Biochemist: The target is the two-component response regulator of the Yersinia tetrathionate reductase complex, or possibly one domain of it: MKLGAVDFLQKPVATAPLIAALQQGFQQSEQLITRRQVQQRYASLTPREQMIAQWVMQGLINRDIADRACVSVRTVEVHRAKVMEKMAVNNLAELVSMLSPIQ

The starting design is an 88-residue minibinder: GPPGSFKFQLERDGKSIPALVDIDEYFLAVFIFEGDSKKPSEYKVKDVQAEKLSDKRVLVKAKGREYYLRASAPEIVEGFIKFLRALQ

Modelled complex:
Amino acid sequence: MKLGAVDFLQKPVATAPLIAALQQGFQQSEQLITRRQVQQRYASLTPREQMIAQWVMQGLINRDIADRACVSVRTVEVHRAKVMEKMAVNNLAELVSMLSPIQ
Amino acid sequence: GPPGSFKFQLERDGKSIPALVDIDEYFLAVFIFEGDSKKPSEYKVKDVQAEKLSDKRVLVKAKGREYYLRASAPEIVEGFIKFLRALQ
Repeated sequence: MKLGAVDFLQKPVATAPLIAALQQGFQQSEQLITRRQVQQRYASLTPREQMIAQWVMQGLINRDIADRACVSVRTVEVHRAKVMEKMAVNNLAELVSMLSPIQ
Repeated sequence: GPPGSFKFQLERDGKSIPALVDIDEYFLAVFIFEGDSKKPSEYKVKDVQAEKLSDKRVLVKAKGREYYLRASAPEIVEGFIKFLRALQ
């Protein structure tokens, strides 16, 4: 897996090790920012939204969540949409992938 | 239905449409779904006032909005007001 090549990397061979080292440092910095972003996004969920996210992670369908939460399925859909928006994900698989490391 | 979920008819401009009012006790929020809409009006419990107009009718006020709601039975109005007041 490579970071996309930088278009202006046409420099002499003697600078290649320096460029490689900088790209590795950028990649490590990006991983830290992403993990920090996930933690910040999860912390931005209200306690109820965190509970909904955990039930979704457990595989509960909306009807099961609605029963546990004592609200309508339509309200569960509202909460799930807020979770997906705040977590900046487009689908369940992305949510699971993002949250699994911090569980 | 669910204890925090209340079915009404919303009376507006001489028309009556189904309305579902959910009180979410964990977030202290009230959601009002009009008809088949998937996008509710959302209020904090503290910003919602309910006034019983009759045994089957309640006026709900929130952030300058007014909802004239009619229930199929008096128990629905009483249960709604009791549930709401318990969170205020």

Which site are we discussing?

Structural biologist: A mostly helical patch of the target, comprising Thr46 through Glu49, Met51, the loop from Cys70 to Ser72, and the helix bearing Arg74, Thr75, Val78, His79 and Lys82. Every structure and change in binding here is a computer prediction rather than an observation. The starting design, our first incumbent, has no reliable placement on the target.

Biochemist: What does Phe31→Gln/Glu42→Gln do to the binder?

Structural biologist: It underperforms in silico. Strand 3 loses an aromatic ring and strand 4 a negative charge, but neither version docks convincingly, so contacts cannot explain the difference.

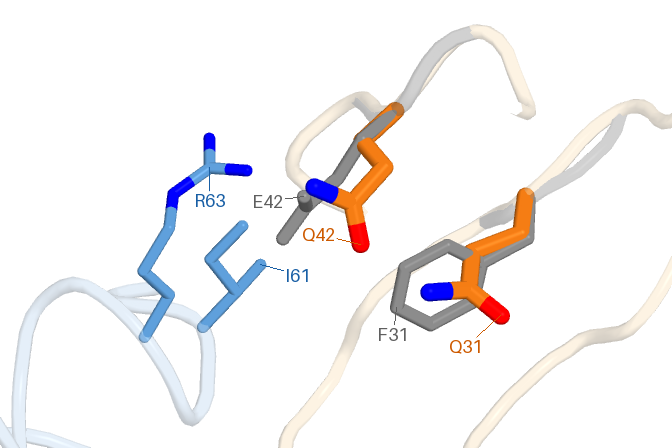
Phe31→Gln/Glu42→Gln near target Ile61 and Arg63, with the old binder superimposed on the new pose, old side chains gray, new ones orange and target residues blue. In every panel, a dashed line is a polar contact in that particular model; the text follows the consensus of the predictions, so the two can differ.

Biochemist: And Phe33→Tyr/Glu42→Leu?

Structural biologist: That mutant is also predicted to bind worse. It adds a hydroxyl on strand 3 and makes position 42 hydrophobic. The placement remains uncertain, and the starting design stays.

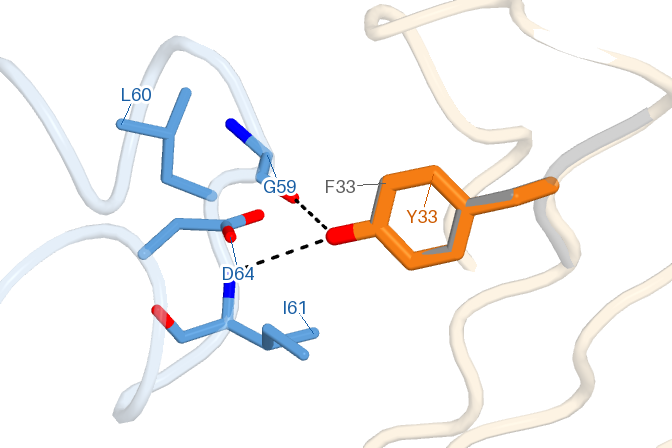
Phe33→Tyr near target Gly59, Leu60, Ile61 and Asp64, with the old binder superimposed on the new pose.

Biochemist: What about Glu25→Met/Phe27→Asp, in the loop after strand 2?

Structural biologist: It outperforms the start by a wide margin in silico and becomes the incumbent. A well-defined complex now appears. The binder's Asp27 sits against target Thr46 and Arg48, hydrogen-bonding to Thr46 and the Arg48 backbone, while Met25 has no consistent partner. A carboxylate can accept hydrogen bonds at the start of a helix as phenylalanine cannot, which may anchor the loop, though the mutations are not tested separately.

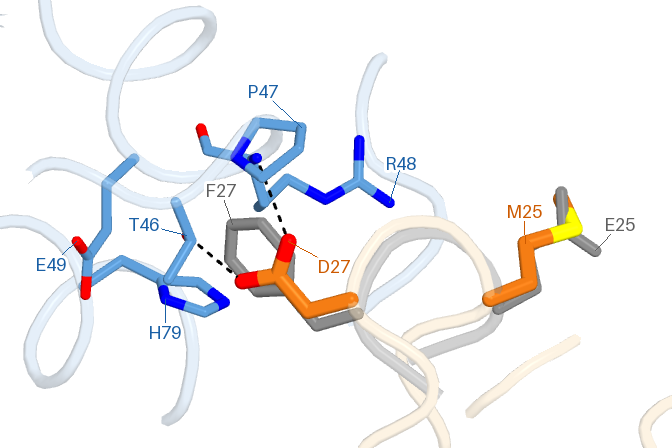
Phe27→Asp/Glu25→Met with target Thr46, Pro47, Arg48, Glu49 and His79.

Biochemist: How does Phe33→Ile/Pro40→Gly compare with that?

Structural biologist: It is predicted to bind much worse. In the incumbent, the binder's Phe33 lies across target Arg74, Thr75 and Val78, and its Pro40 also rests on Val78. The mutant has no dependable pose, perhaps because removing both rings leaves too little to cover that helix.

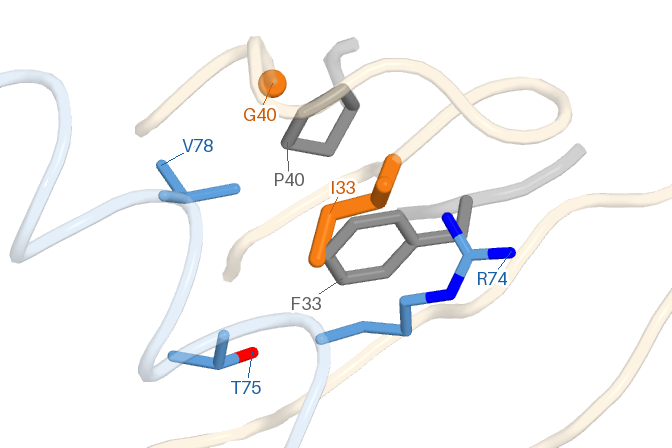
Phe33→Ile/Pro40→Gly with target Arg74, Thr75 and Val78.

Biochemist: What happens with Lys15→Arg/Gly79→Asn?

Structural biologist: Predicted binding is essentially unchanged, so the incumbent stays. These binder positions, on strand 2 and the helix, make no lasting contact with the target before or after.

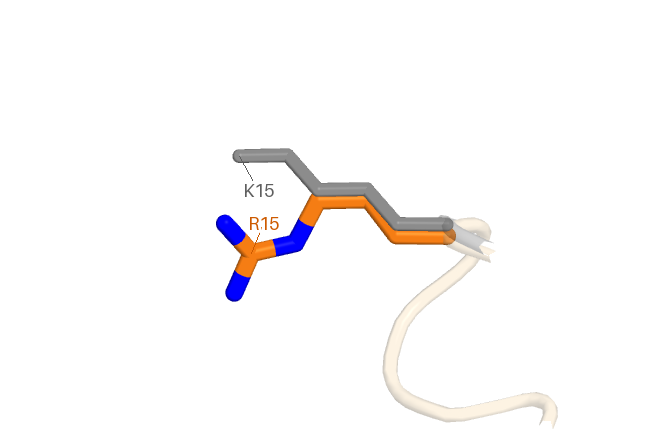
Lys15→Arg, with no target residue near enough to draw.

Biochemist: And Asp36→Trp/Glu42→Asp?

Structural biologist: It underperforms badly in silico. The binder's Glu42 forms a salt bridge with target Lys82, and Asp42 loses it, presumably because it is a methylene shorter. Loop residue 36 only grazes target Arg74 in either form. A backbone hydrogen bond between binder Gly4 and target Cys70 also disappears, so the disturbance is more than local.

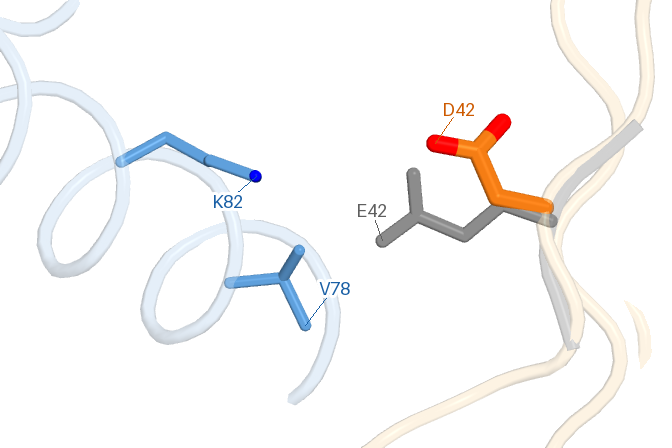
Glu42→Asp with target Val78 and Lys82.

Biochemist: How does Pro2→Val/Phe33→Tyr fare?

Structural biologist: The prediction is for worse binding. Val2 lies against target Cys70 and Val71, just as the proline does. Tyr33 keeps Arg74 and hydrogen-bonds to the side chain and backbone of Thr75, but gives up phenylalanine's packing against Thr75 and Val78. The new bonds may not repay that loss, although valine could contribute too.

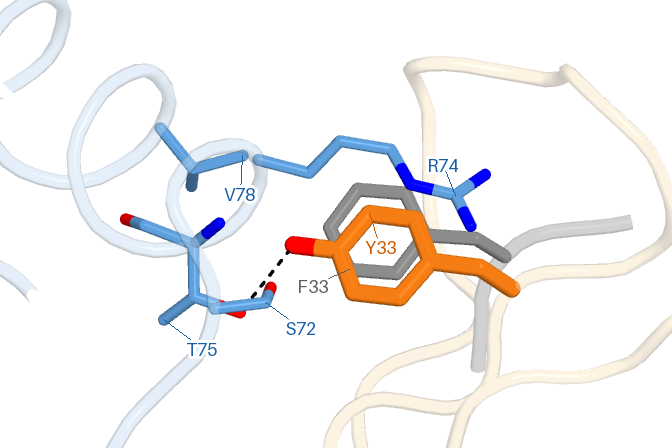
Phe33→Tyr with target Ser72, Arg74, Thr75 and Val78.

Biochemist: What of Asp27→Pro/Phe33→Trp?

Structural biologist: It underperforms the incumbent severely in silico, and its docking becomes uncertain. Proline's side chain cannot reproduce aspartate's hydrogen bonds to target Thr46 and Arg48, and tryptophan puts a larger ring against the Thr75 helix. Either could be responsible.

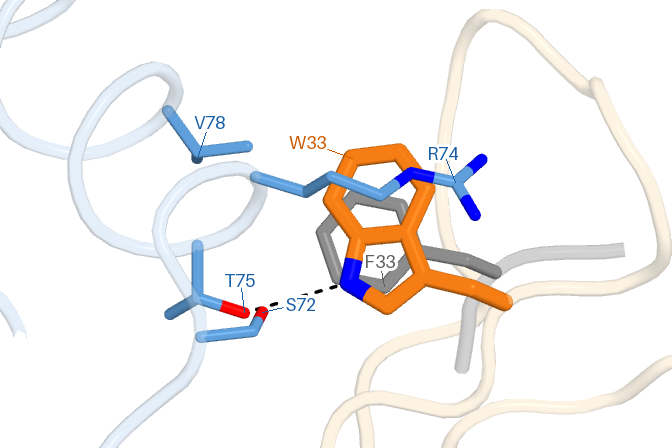
Phe33→Trp with target Ser72, Arg74, Thr75 and Val78.

Biochemist: And Ser5→Thr/Asp24→Phe, on strands 1 and 2?

Structural biologist: Much worse binding is predicted. Thr5 gains a hydrogen bond to the backbone of target Ser72, which serine only brushes. But Phe24, while packing against Arg48, Ala69 and Val71, forfeits aspartate's salt bridge to Arg48 and hydrogen bond to His79. The adjoining binder loop rearranges too: Tyr26 leaves Arg48 for target Trp55, Arg68 and Ala69, and Asp27 loses its hydrogen bonds. I infer that Asp24 helps hold this polar network together.

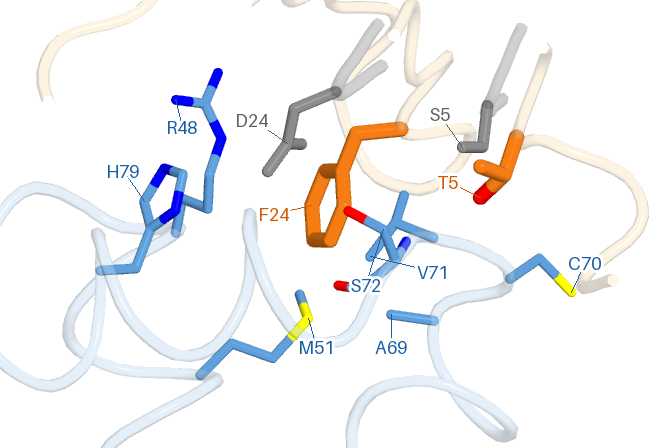
Asp24→Phe/Ser5→Thr with target Arg48, Met51, Ala69, Cys70, Val71, Ser72 and His79.

Biochemist: What does Pro3→Trp/Phe33→Ile give?

Structural biologist: A mutant that underperforms greatly in silico, with no trustworthy pose. The binder's Pro3 normally rests on target Cys70, where tryptophan may be too bulky. Isoleucine again replaces the flat ring at 33, making it a suspect, but each time it comes with another mutation.

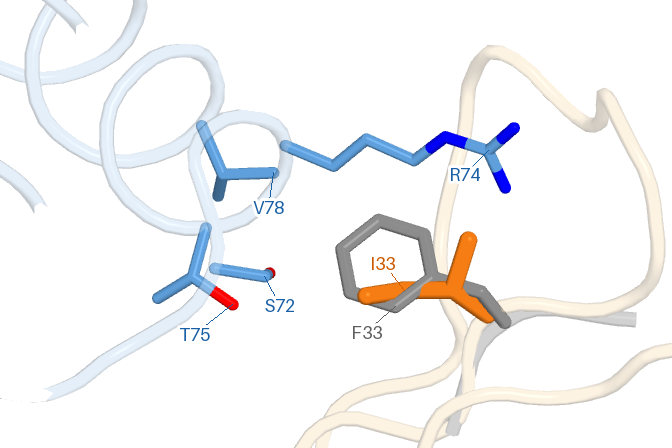
Phe33→Ile with target Ser72, Arg74, Thr75 and Val78.

Biochemist: How about Tyr26→Leu/Phe31→Leu?

Structural biologist: This one is predicted to bind better and takes over as incumbent. Leu26 keeps tyrosine's contacts with target Arg48 and Met51 and adds Pro47. Leu31 stays on Thr75 but no longer reaches His79 as phenylalanine does. A compact aliphatic side chain may nestle better between Pro47 and Met51, though either leucine could account for the gain.

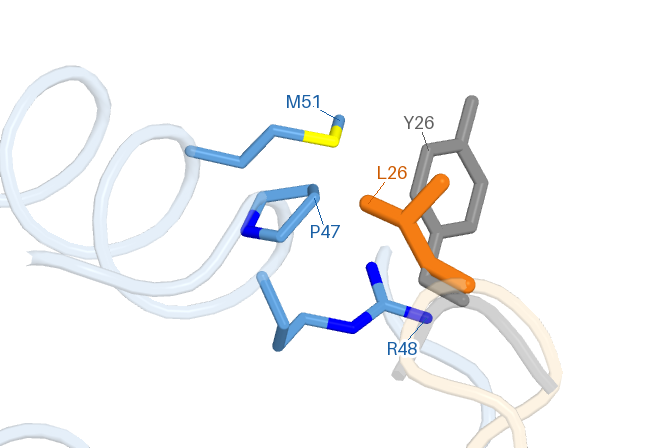
Tyr26→Leu with target Pro47, Arg48 and Met51.

Biochemist: With those leucines in place, what does Phe33→Trp/Asp36→Gln do?

Structural biologist: It underperforms heavily in silico. Trp33 still meets target Arg74 and Val78, but trades packing on Thr75 for a hydrogen bond. Gln36, like aspartate, hardly reaches Arg74. Meanwhile binder Leu20 loses Arg74 and Pro40 loses Val78, suggesting that the larger ring pushes its neighbors off the helix.

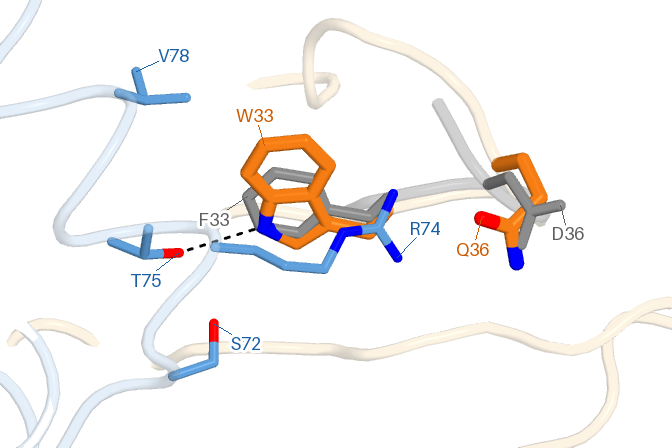
Phe33→Trp/Asp36→Gln with target Ser72, Arg74, Thr75 and Val78.

Biochemist: And Asp27→Ser/Leu31→Ser?

Structural biologist: Predicted binding is far worse, and the model cannot settle on a placement. Serine is shorter than aspartate and uncharged, so probably a poor substitute beside target Thr46 and Arg48. At 31 it also removes the hydrophobic bulk that covers Thr75.

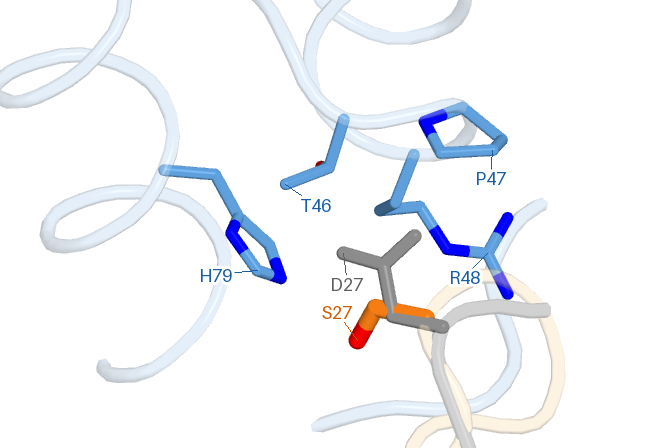
Asp27→Ser near target Thr46, Pro47, Arg48 and His79, with the mutant superimposed on the incumbent's pose.

Biochemist: What about Asp22→Leu/Leu26→Asp?

Structural biologist: In silico it underperforms by a long way, with no credible docking. The binder's Asp22, on strand 2, lies against target Val71 and Ser72 and hydrogen-bonds to Ser72, backbone included, and to Thr75. Leucine's side chain cannot make those bonds, while Asp26 brings charge to the patch around Pro47 and Met51. Both look like chemical mismatches.

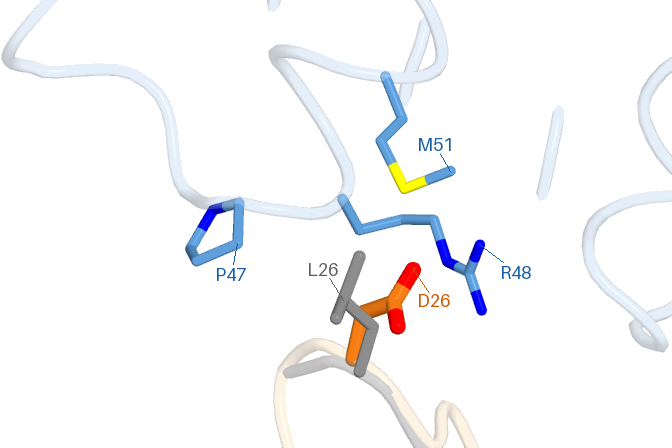
Leu26→Asp near target Pro47, Arg48 and Met51, with the mutant superimposed on the incumbent's pose.

Biochemist: How does Leu26→Gln/Phe33→Tyr do?

Structural biologist: It is predicted to bind much worse and likewise lacks a defined pose. Glutamine is neutral but still polar, which may suit target Pro47 and Met51 poorly. Tyr33 appears in earlier setbacks, however, so I cannot blame position 26 alone.

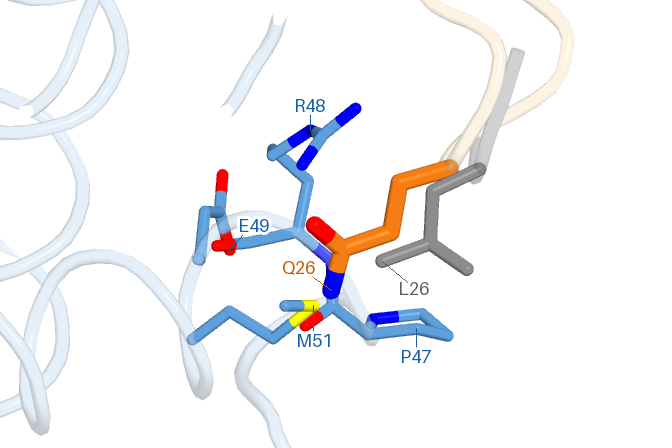
Leu26→Gln near target Pro47, Arg48, Glu49 and Met51, with the mutant superimposed on the incumbent's pose.

Biochemist: And Pro3→Arg/Asp27→Asn?

Structural biologist: The mutant underperforms sharply in silico, and its position on the target is unresolved. Asparagine keeps aspartate's shape without the charge, hinting that the carboxylate matters beside target Thr46 and Arg48. Yet a long, charged arginine replacing the proline against Cys70 could also be disruptive.

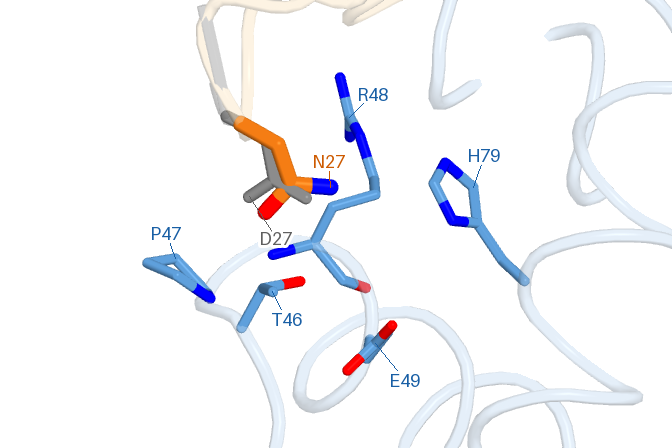
Asp27→Asn near target Thr46, Pro47, Arg48, Glu49 and His79, with the mutant superimposed on the incumbent's pose.

Biochemist: What happens with Pro3→Ala/Phe83→Leu?

Structural biologist: It outperforms the incumbent in silico and replaces it. Ala3 only skims target Cys70, where proline packs, and position 83 on the binder's helix has no persistent target contact either way. The contacts do not explain the gain; a more flexible N-terminus or altered packing within the binder are only guesses.

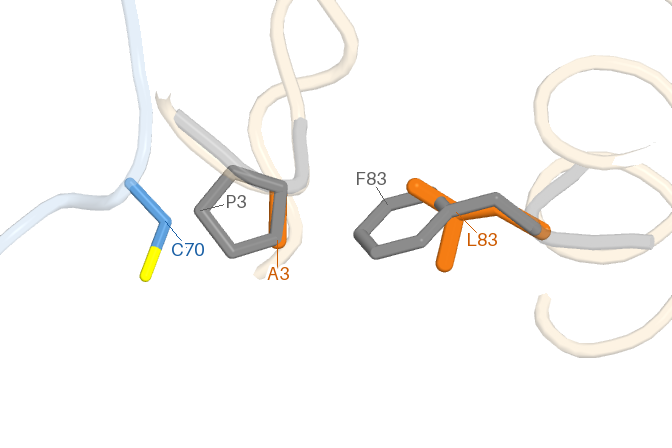
Pro3→Ala/Phe83→Leu with target Cys70.

Biochemist: Which design is best overall?

Structural biologist: That one, which is predicted to bind far better than the start and has a confidently modelled interface. It carries Pro3→Ala/Glu25→Met/Tyr26→Leu/Phe27→Asp/Phe31→Leu/Phe83→Leu.

Its sequence is: GPAGSFKFQLERDGKSIPALVDIDMLDLAVLIFEGDSKKPSEYKVKDVQAEKLSDKRVLVKAKGREYYLRASAPEIVEGFIKLLRALQ

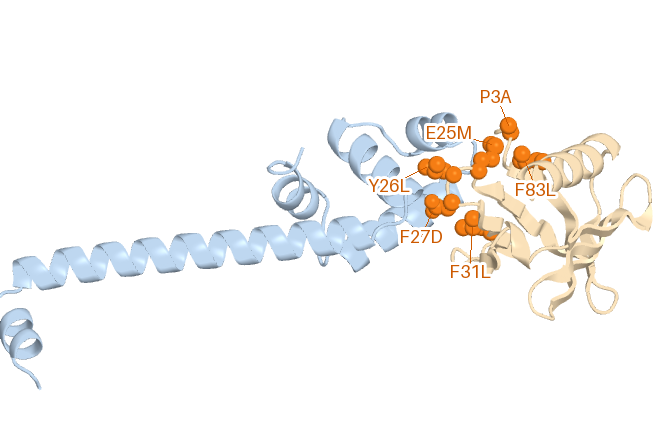
The whole final complex, with the target pale blue, the binder pale orange and side chains that differ from the start shown as orange spheres.

Biochemist: So what does this target want from a binder?

Structural biologist: The predictions favor well-placed carboxylates with hydrophobic packing between them. Binder Asp22 hydrogen-bonds to target Ser72 and Thr75, Asp24 engages Arg48 and His79, and Asp27 meets Thr46 and the Arg48 backbone. Glu42 has the length to reach Lys82.

For packing, they favor leucine at binder position 26, against Pro47, Arg48 and Met51, and at 31, against Thr75. Phe33 spans Arg74, Thr75 and Val78, flanked by Leu20 on Ser72 and Arg74 and by Pro40 on Val78. Around target Cys70, the best design uses Pro2, Met25 and the Gly4 backbone, with a small residue at 3. The backbones of binder Gly35 and Ser37 add hydrogen bonds to Arg74.

The predictions argue against replacing those aspartates, shortening or neutralizing Glu42, putting aspartate or glutamine at 26, serine at 31 or a bulky residue at 3, and exchanging Phe33 for tyrosine, tryptophan or isoleucine. Since every mutant pairs two mutations, these preferences are inferences, best supported at 27 and 33, where several different replacements all accompany worse predicted binding.